Designing a minibinder against Arabidopsis pyridoxal reductase

The target, chloroplastic pyridoxal reductase (PLR1) from Arabidopsis thaliana: CSNNTSNITTFKPLKLPLFWPWQKVKMGPLSVSPMGFGTWAWGNQLLWGYQTSMDDQLQQAFELALENGINLFDTADSYGTGRLNGQSERLLGKFIKESQGLKGKQNEVVVATKFAAYPWRLTSGQFVNACRASLDRLQIDQLGIGQLHWSTASYAPLQELVLWDGLVQMYEKGLVRAVGVSNYGPQQLVKIHDYLKTRGVPLCSAQVQFSLLSMGKEQLEIKSICDELGIRLISYSPLGLGMLTGKYSSSKLPTGPRSLLFRQILPGLEPLLLALSEIAKKRGKTMPQVAINWCICKGTVPIPGIKSVRHVEDNLGALGWKLTNDEQLQLEYAAKESPKSMIQNIFQTR

The starting minibinder, 93 residues long: MKIRVEIRVESDDPEVLRYIALLIKWLVEEISKKYGVKVEVEIEERDGELRIRVEIEGDNPEALEKALELLEFRIEYLALELGAEVEIRIERE

Predicted structure:
Amino acid sequence: CSNNTSNITTFKPLKLPLFWPWQKVKMGPLSVSPMGFGTWAWGNQLLWGYQTSMDDQLQQAFELALENGINLFDTADSYGTGRLNGQSERLLGKFIKESQGLKGKQNEVVVATKFAAYPWRLTSGQFVNACRASLDRLQIDQLGIGQLHWSTASYAPLQELVLWDGLVQMYEKGLVRAVGVSNYGPQQLVKIHDYLKTRGVPLCSAQVQFSLLSMGKEQLEIKSICDELGIRLISYSPLGLGMLTGKYSSSKLPTGPRSLLFRQILPGLEPLLLALSEIAKKRGKTMPQVAINWCICKGTVPIPGIKSVRHVEDNLGALGWKLTNDEQLQLEYAAKESPKSMIQNIFQTR
Amino acid sequence: MKIRVEIRVESDDPEVLRYIALLIKWLVEEISKKYGVKVEVEIEERDGELRIRVEIEGDNPEALEKALELLEFRIEYLALELGAEVEIRIERE
């Protein structure tokens, strides 16, 4: 007996992958939005011009991010210049606590912080105490991700083992849901992964500078190792401190300390900036949205900064669409033609 | 041949200054190894200010200039990351 209704078949159409905020990605035991936000500017007077009069706007920007499905916020115990040390964590904690949209659901926000490898953190207990101090500033009982901010392997290898033991203890004591690292190069990343694995602690994230200005051989090798080991790469400085926004040129530099770096790198970026501009126009997007979307296309979770409501509105436009493979290759080719790229963080290891 | 570099770093946080001093000592060692130049460092901290005197010496002028360029760029980027102000003065002999 045959089904002669034209042999009706059920089709499952192939959906193009899109980066909607509700389409969370795995980061160890966590589910995070495909983009997060960084809080480096919160309390940074020197580079970003922070003043306390900005706090209301920062709070509004935080709420806007939440309302649009962002659940990952990255901070650090070193964020805040001078006497404002720790201010970034204090502000994030305040905003989480005061958020009406999170009432009763504060644990749905994934807070990622970083613990500086300061030379006075010489025992695992001291490193655990740094985590407790961060929890106090944040006014929360548990972090989503606790991250070692950089490796000490190049100058204090014995300290590093102590810090690794501190990460193990943070995890075992339930102070963090997940453990990560920042500024680890390929060799050191494998070493800490293996060290933590033998102690029953999964390494869930690695955070490095990764962008169209920072995608050289070593950064791509880090990405490859992360993919192989099941580690989610978090991309910091996805806009190259603003070089990829189209706002500046060799004749229109930012004021303040970024001007020297921009002067060295912006000349010669014209092919990349043109490719960004052309794709942005074609897709009805902004250049920052294209640059951030590229990071997501590479399988990373970018964390552009929160500086204003307008910046968050713009950055959210990086979600909900995807660059074609040809567009990605066009951007990558243009980036490789640039005579200079961003120098990696001084702490990034081999 | 010698290049003398005087670096002034300012921060309201004395722990940032101590940290920058450690990193500069590490950085000059890496530069010395990379370019095969002799590097000497003296560091003094006073009143929210770090004064660092670096002498770079070698027989190859091109290596000296590359060492200087890398030192200058890395210090400025480090100061940017840590929120410290930096001034660099260079004297060639």
């Amino acid at each position: 007996c045959s089904n002669n209704t034209s042999n009706i078949t059920t089709f499952k159409p192939l959906k193009l992958p899109l980066f909607w905020p509700w389409q969370k990605v795995k980061m160890g035991p966590l589910s995070v939005s495909p983009m997060g936000f960084g809080t480096w500017a919160w309390g940074n007077q020197l580079l970003w011009g922070y003043q306390t009069s900005m706090d209301d706007q920062l709070q509004q920007a935080f709420e806007l991010a939440l309302e649009n499905g962002i659940n990952l916020f990255d901070t650090a115990d070193s964020y805040g210049t001078g006497r404002l040390n720790g201010q970034s964590e204090r502000l994030l904690g305040k905003f989480i606590k005061e958020s009406q949209g999170l009432k009763g659901k504060q644990n749905e926000v994934v807070v990622a912080t970083k613990f500086a490898a300061y030379p006075w953190r010489l025992t695992s207990g001291q490193f655990v105490n740094a985590c407790r101090a961060s929890l106090d500033r944040l006014q929360i009982d548990q972090l989503g991700i606790g991250q070692l901010h950089w490796s000490t392997a190049s100058y204090a290898p014995l300290q590093e083992l102590v810090l690794w033991d501190g990460l193990v203890q943070m995890y075992e004591k339930g102070l963090v849901r997940a453990v990560g690292v920042s500024n680890y190069g390929p060799q050191q990343l494998v070493k800490i992964h293996d060290y933590l694995k033998t102690r029953g602690v999964p390494l869930c994230s690695a955070q490095v500078q990764f962008s169209l200005l920072s995608m050289g051989k070593e950064q791509l090798e880090i990405k490859s190792i992360c993919d192989e080991l099941g580690i989610r790469l978090i991309s910091y400085s996805p806009l190259g401190l603003g070089m990829l926004t189209g706002k500046y040129s060799s004749s229109k530099l930012p004021t303040g300390p970024r001007s020297l770096l921009f002067r060295q790198i912006l000349p010669g970026l014209e092919p990349l900036l043109l490719a960004l501009s052309e794709i942005a126009k074609k897709r009805g997007k902004t250049m920052p949205q294209v640059a951030i979307n590229w990071c997501i296309c590479k399988g990373t979770v970018p964390i552009p900064g929160i500086k204003s409501v307008r910046h968050v509105e713009d950055n959210l436009g990086a979600l909900g669409w995807k660059l074609t493979n040809d567009e990605q290759l066009q951007l990558e080719y243009a980036a490789k033609e640039s005579p200079k790229s961003m120098i990696q963080n001084i702490f990034q290891t081999r | 041949m010698k290049i003398r570099v005087e670096i002034r770093v300012e921060s309201d946080d004395p722990e940032v200054l101590r940290y920058i001093a450690l990193l500069i000592k590490w950085l000059v060692e890496e530069i010395s190894k990379k370019y095969g130049v002799k590097v000497e460092v003296e560091i003094e901290e006073r009143d929210g200010e770090l004064r660092i005197r670096v002498e770079i010496e070698g027989d190859n002028p091109e290596a000296l200039e590359k060492a200087l360029e890398l030192l200058e760029f890395r210090i400025e980027y480090l100061a940017l990351e840590l929120g410290a102000e930096v001034e660099i003065r260079i004297e060639r002999e």

The site is built mostly from target loops, including those around Trp40, Tyr118, Trp150 and Lys340 to Phe347. The target also supplies Gln209 and Tyr236 from strands, and helical residues between Pro257 and Ile265. All structures and effects on binding described here are computed, not measured in a laboratory.

Each variant is made from, and compared with, the working design, meaning the best so far. At first this is the starting binder, which cannot be placed reliably on the target. Residues belong to the binder unless marked as the target's.

1. Leu23 in helix 1 and Leu80 in helix 2 have no dependable contacts yet. Does changing Leu23 to Met and Leu80 to Trp make the association less stable? Prediction: No, it is about equally poor. There is still no reliable pose to interpret, and the starting binder remains the working design.

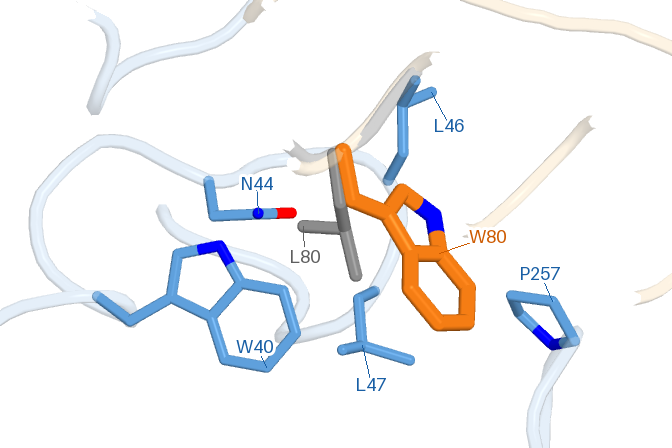
Leu80 to Trp near target Trp40, Leu46 and Leu47, with the old binder overlaid on the new pose, the old side chain gray, the new one orange and target residues blue. The close-ups each come from a single predicted structure, whose polar contacts are dashed; only those that persist from model to model count as bonds in the text.

2. Leu70 and Glu76, both in helix 2, likewise lack defined partners. With Leu70 to Glu and Glu76 to Leu, is binding tighter, looser or the same? Prediction: Far tighter. The binder now settles into place, with Glu70 against target Ile343 and Leu76 against target Pro257 and Leu261. Leucine plausibly suits that nonpolar patch better than a carboxylate, which is costly to strip of water, though neither substitution is tested alone. Both carry forward.

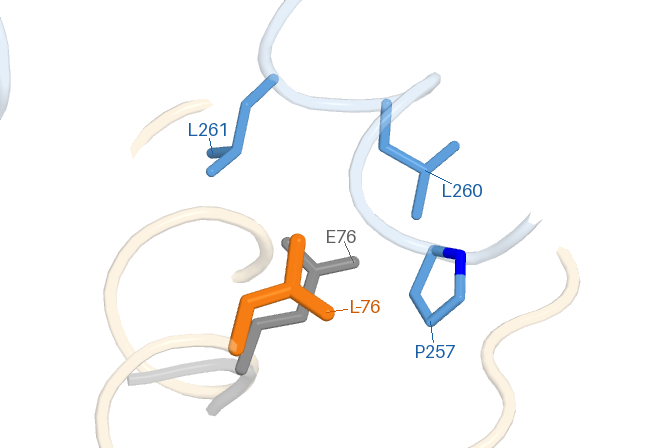
Glu76 to Leu beside target Pro257, Leu260 and Leu261, with the old binder overlaid on the new pose.

3. Along helix 2, Glu69 touches target Gln264 and forms a salt bridge with target Lys340, Glu72 hydrogen-bonds to target Gln264, and Leu76 meets target Pro257 and Leu261. Is the variant with Glu69 to Met, Glu72 to Leu and Leu76 to Met better, worse or a tie? Prediction: Better. Met69 lies against target Gln264 and Ile265, Leu72 covers target Leu260 and Leu261, and Met76 keeps its predecessor's partners. Tyr77 also gains contact with target Trp40. Broader hydrophobic coverage may outweigh the lost polar bonds, and all three substitutions enter the working design.

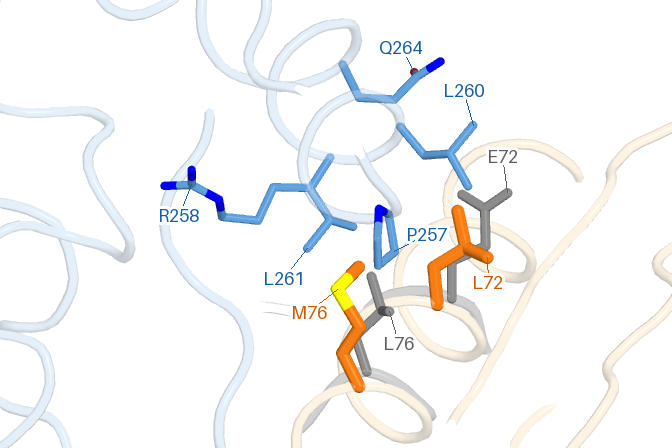
Leu76 to Met and Glu72 to Leu with target Pro257, Leu260, Leu261 and Gln264.

4. Met76 rests on target Pro257 and Leu261. Its neighbor Tyr77 sits among target Trp40, Gln209, Tyr236 and Asn345, hydrogen-bonding to target Gln209 and Ser237. Would you expect Met76 to Trp and Tyr77 to His to help the binder engage? Prediction: No, they should hinder it slightly. Trp76 adds contact with target Leu260 and a hydrogen bond to the backbone of target Pro257, but His77 retains only target Asn345. Histidine is probably too short to reach tyrosine's polar partners, a loss the tryptophan may partly offset. Neither is kept.

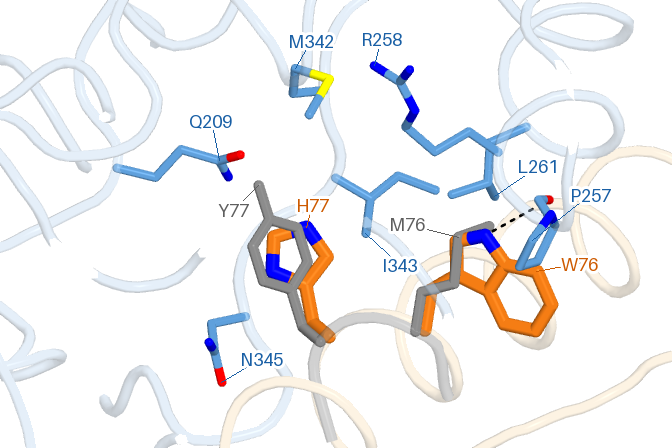
Tyr77 to His and Met76 to Trp with target Gln209, Pro257, Leu261 and Asn345.

5. Met69 touches target Gln264 and Ile265, while Leu78, further along helix 2, touches target Ile346 and Phe347. Should Met69 to Glu and Leu78 to Met leave binding intact, or change it? Prediction: Change it, for the better. Glu69 restores the salt bridge to target Lys340 while still meeting target Ile265. Met78 touches only target Ile346, and Leu82 picks up target Phe347. The recovered charge pair is a plausible cause, although it is not isolated. This becomes the working design.

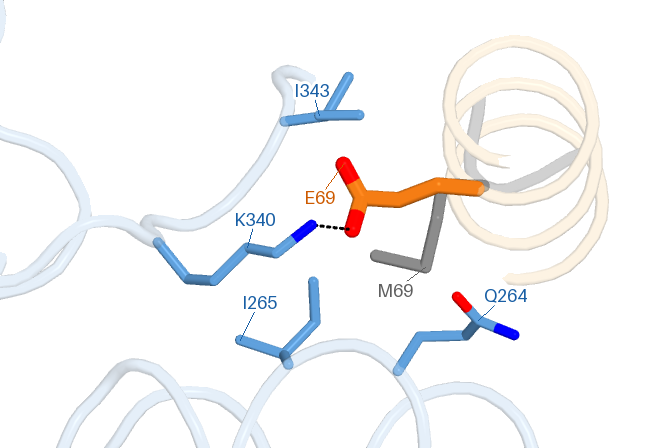
Met69 to Glu with target Gln264, Ile265, Lys340 and Ile343.

6. Met78 contacts target Ile346, and Leu82, late in helix 2, nestles against target Tyr118, Trp150 and Phe347. Do Met78 to Leu and Leu82 to Phe make the association less stable? Prediction: Yes, far less stable. The binder no longer has a trustworthy pose. Since earlier docked designs accommodate Leu78, the likelier cause is a rigid phenyl ring at 82 crowding the target's aromatic residues. The working design stands.

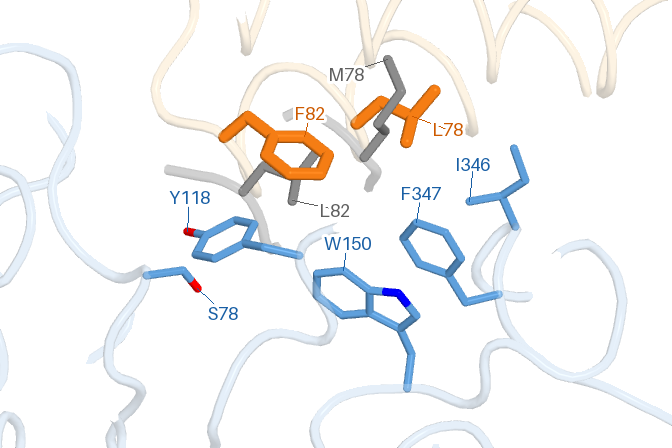
Leu82 to Phe and Met78 to Leu with target Tyr118, Trp150, Ile346 and Phe347.

7. Tyr77 hydrogen-bonds to target Gln209 and Ser237 from a pocket that includes target Trp40 and Tyr236, and Met78 leans on target Ile346. What is the verdict on Tyr77 to Phe with Met78 to Leu: tighter, looser or the same? Prediction: Looser. Phe77 keeps most of the ring's contacts but loses target Tyr236 and the hydrogen bonds, while Leu78 adds target Phe347. As with histidine, the result suggests that this pocket needs a hydroxyl at tyrosine's reach. The variant is set aside.

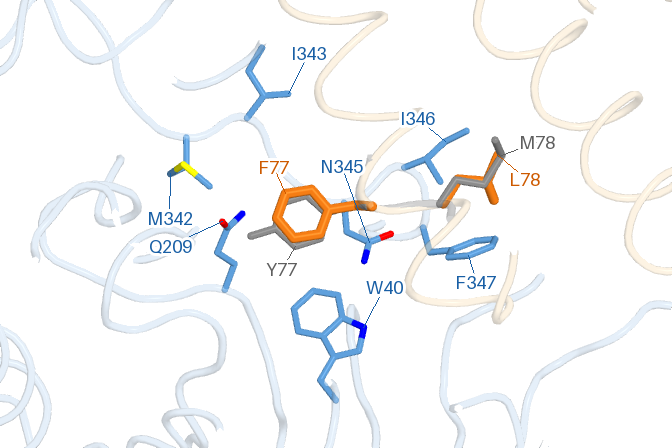
Tyr77 to Phe and Met78 to Leu with target Trp40, Gln209, Ile346 and Phe347.

8. Ser11, in a loop, has no consistent partner, and Met78 still meets target Ile346. Which tag fits Ser11 to Thr with Met78 to Leu: better, worse or tie? Prediction: Tie. Thr11 grazes target Gly82, Leu78 adds target Phe347 and Asp12 reaches target Arg83, but Glu69 loses its salt bridge. Small gains and losses appear to cancel, and the working design is unchanged. Leu78 therefore seems unlikely to explain the setbacks in variants 6 and 7.

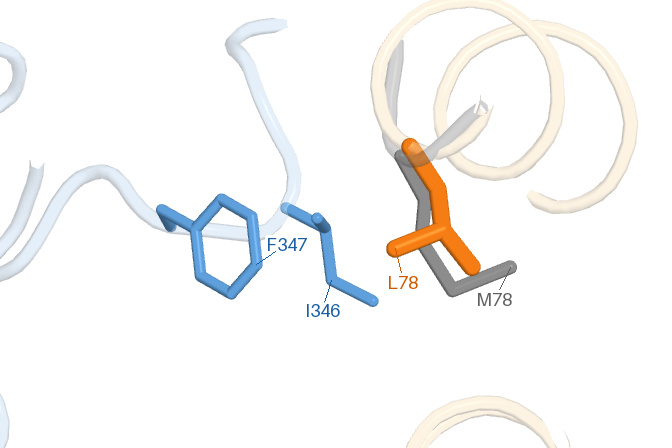
Met78 to Leu beside target Ile346 and Phe347.

9. Glu81 in helix 2 hydrogen-bonds to target His149, Asn183 and Asn345, and through its backbone to target Ser78. Val86 in strand 4 just brushes target Leu46 and Pro257. Would you expect Glu81 to Phe and Val86 to Tyr to help engagement? Prediction: No, they should hinder it greatly. No dependable pose remains. Phenylalanine cannot replace the carboxylate's hydrogen bonds, which is the likely explanation, though added bulk at 86 could contribute. Both are dropped.

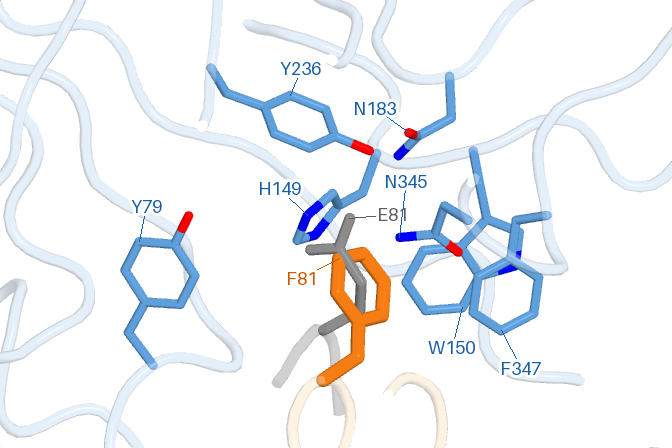
Glu81 to Phe with target His149, Asn183, Asn345 and Phe347.

10. Glu70 lies against target Ile343, and Met78 against target Ile346. Should Glu70 to Ala and Met78 to Leu leave binding intact, or change it? Prediction: Change it, for the better. Ala70 only skims target Ile343, and Leu78 meets target Phe347. The contacts alone do not explain the gain. Because Leu78 looks roughly neutral in variant 8, removing a charge from beside a nonpolar side chain may be what helps. Both substitutions carry forward.

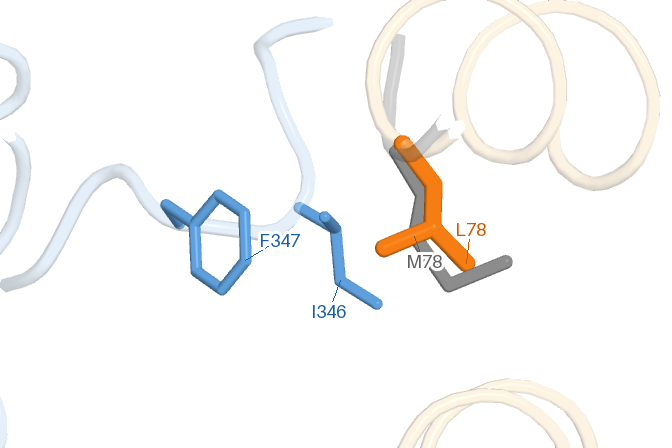
Met78 to Leu with target Ile346 and Phe347.

11. Arg18 in helix 1 makes no lasting contact, and Ala70 hardly reaches target Ile343. Do Arg18 to Glu and Ala70 to Glu make the association less stable? Prediction: Yes, slightly. Glu18 finds no steady partner either, while Glu70 again presses on target Ile343. This fits a modest penalty for glutamate at 70, although the charge reversal at 18 might act from a distance. The working design stays.

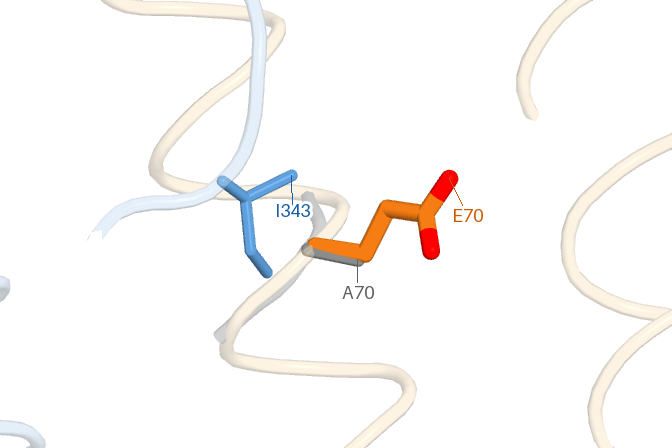
Ala70 to Glu beside target Ile343.

12. Glu15 in helix 1 rests on target Trp120, and Val86 now sits against target Pro257. Do Glu15 to Phe and Val86 to His give tighter, looser or the same binding? Prediction: About the same. Each new side chain keeps its predecessor's partner, and nearby contacts shift both ways. These positions seem tolerant, with no evident reward for adding rings. Neither substitution is adopted.

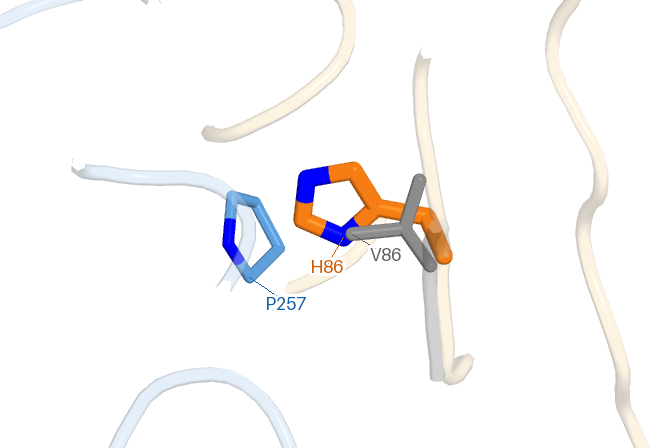
Val86 to His beside target Pro257.

13. Ala70 lightly touches target Ile343, while Phe73, a helical turn away, fits among target Leu261, Ile265, Met342 and Ile343. Does Ala70 to Glu with Phe73 to Trp rate as better, worse or a tie? Prediction: Worse. Glu70 returns to target Ile343 and Trp73 additionally reaches target Leu241 and Met243, but Glu65 and Glu69 lose target Gln264, and Tyr77 loses target Trp40. The larger ring may displace the helix, though Glu70 could account for some or all of the decline. Neither is retained.

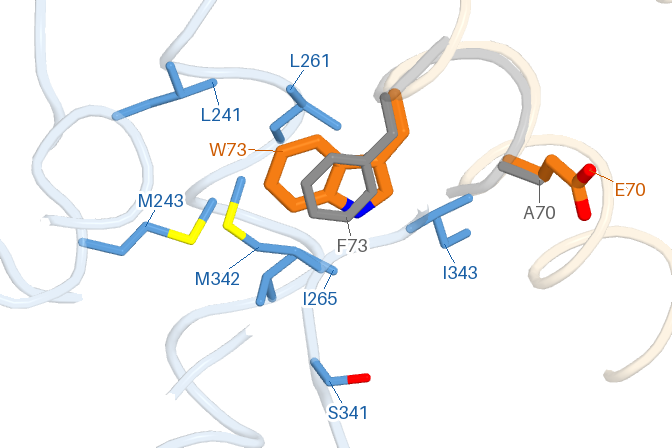
Phe73 to Trp and Ala70 to Glu with target Leu241, Met243, Leu261, Ile265, Met342 and Ile343.

14. Leu23 in helix 1 contacts target Phe347, and Ala70 grazes target Ile343. Would you expect Leu23 to Ile and Ala70 to Glu to help the binder engage? Prediction: No, they should hinder it. Ile23 keeps target Phe347 and Glu70 meets target Ile343, but Tyr19, Leu72 and Leu82 lose packing against target Trp150, Leu261 and Tyr118, respectively. Isoleucine branches close to the backbone and may unsettle the helix, adding to the suspected cost of Glu70. The working design is unchanged.

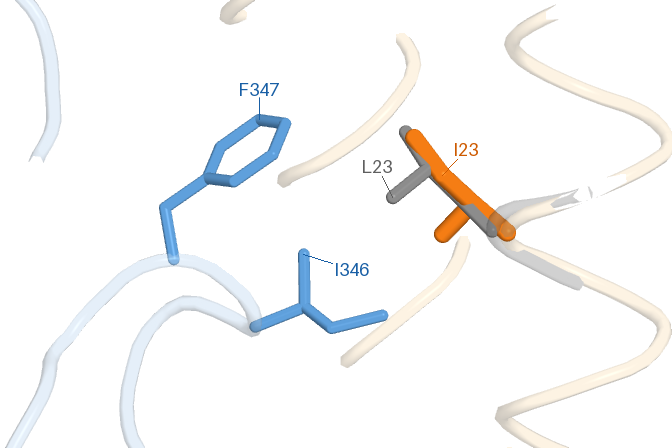
Leu23 to Ile with target Ile346 and Phe347.

The best design overall is variant 10, which has a confidently modelled interface and is predicted to bind far better than the start. Its net substitutions are Leu70 to Ala, Glu72 to Leu and Glu76 to Met.

Its sequence: MKIRVEIRVESDDPEVLRYIALLIKWLVEEISKKYGVKVEVEIEERDGELRIRVEIEGDNPEALEKALEALLFRIMYLALELGAEVEIRIERE

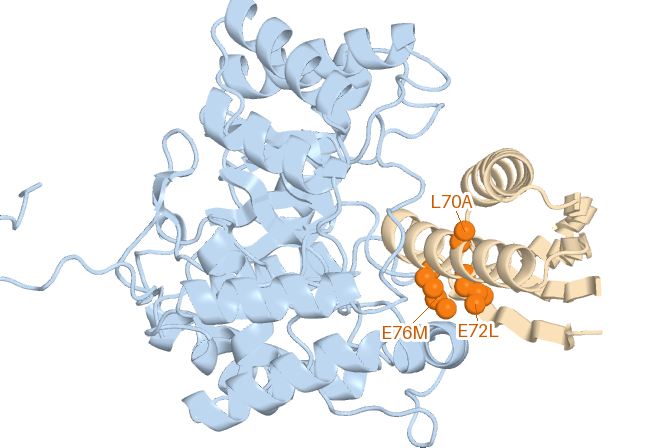
The final complex, with the target pale blue, the binder pale orange and side chains that differ from the start as orange spheres.

The predictions favor a binder whose helix 2 carries the interface, supported by helix 1 and strand 4. Nonpolar side chains at 72 and 76, here leucine and methionine, cover target Pro257, Leu260 and Leu261. Phe73 fills the adjacent hydrophobic space, Leu82 meets target Tyr118 and Trp150, and position 78 accepts leucine or methionine. Polar groups are favored where they have partners: Tyr77 with target Gln209 and Ser237, Glu81 with target His149, Asn183 and Asn345, and probably Glu69 with target Lys340. Alanine appears preferable at 70.

Although every variant combines substitutions, the predictions argue against placing charge on the nonpolar patches, removing the hydrogen-bonding groups at 77 or 81, and enlarging Leu82 to Phe. Less certainly, they also disfavor tryptophan at 73 and isoleucine at 23.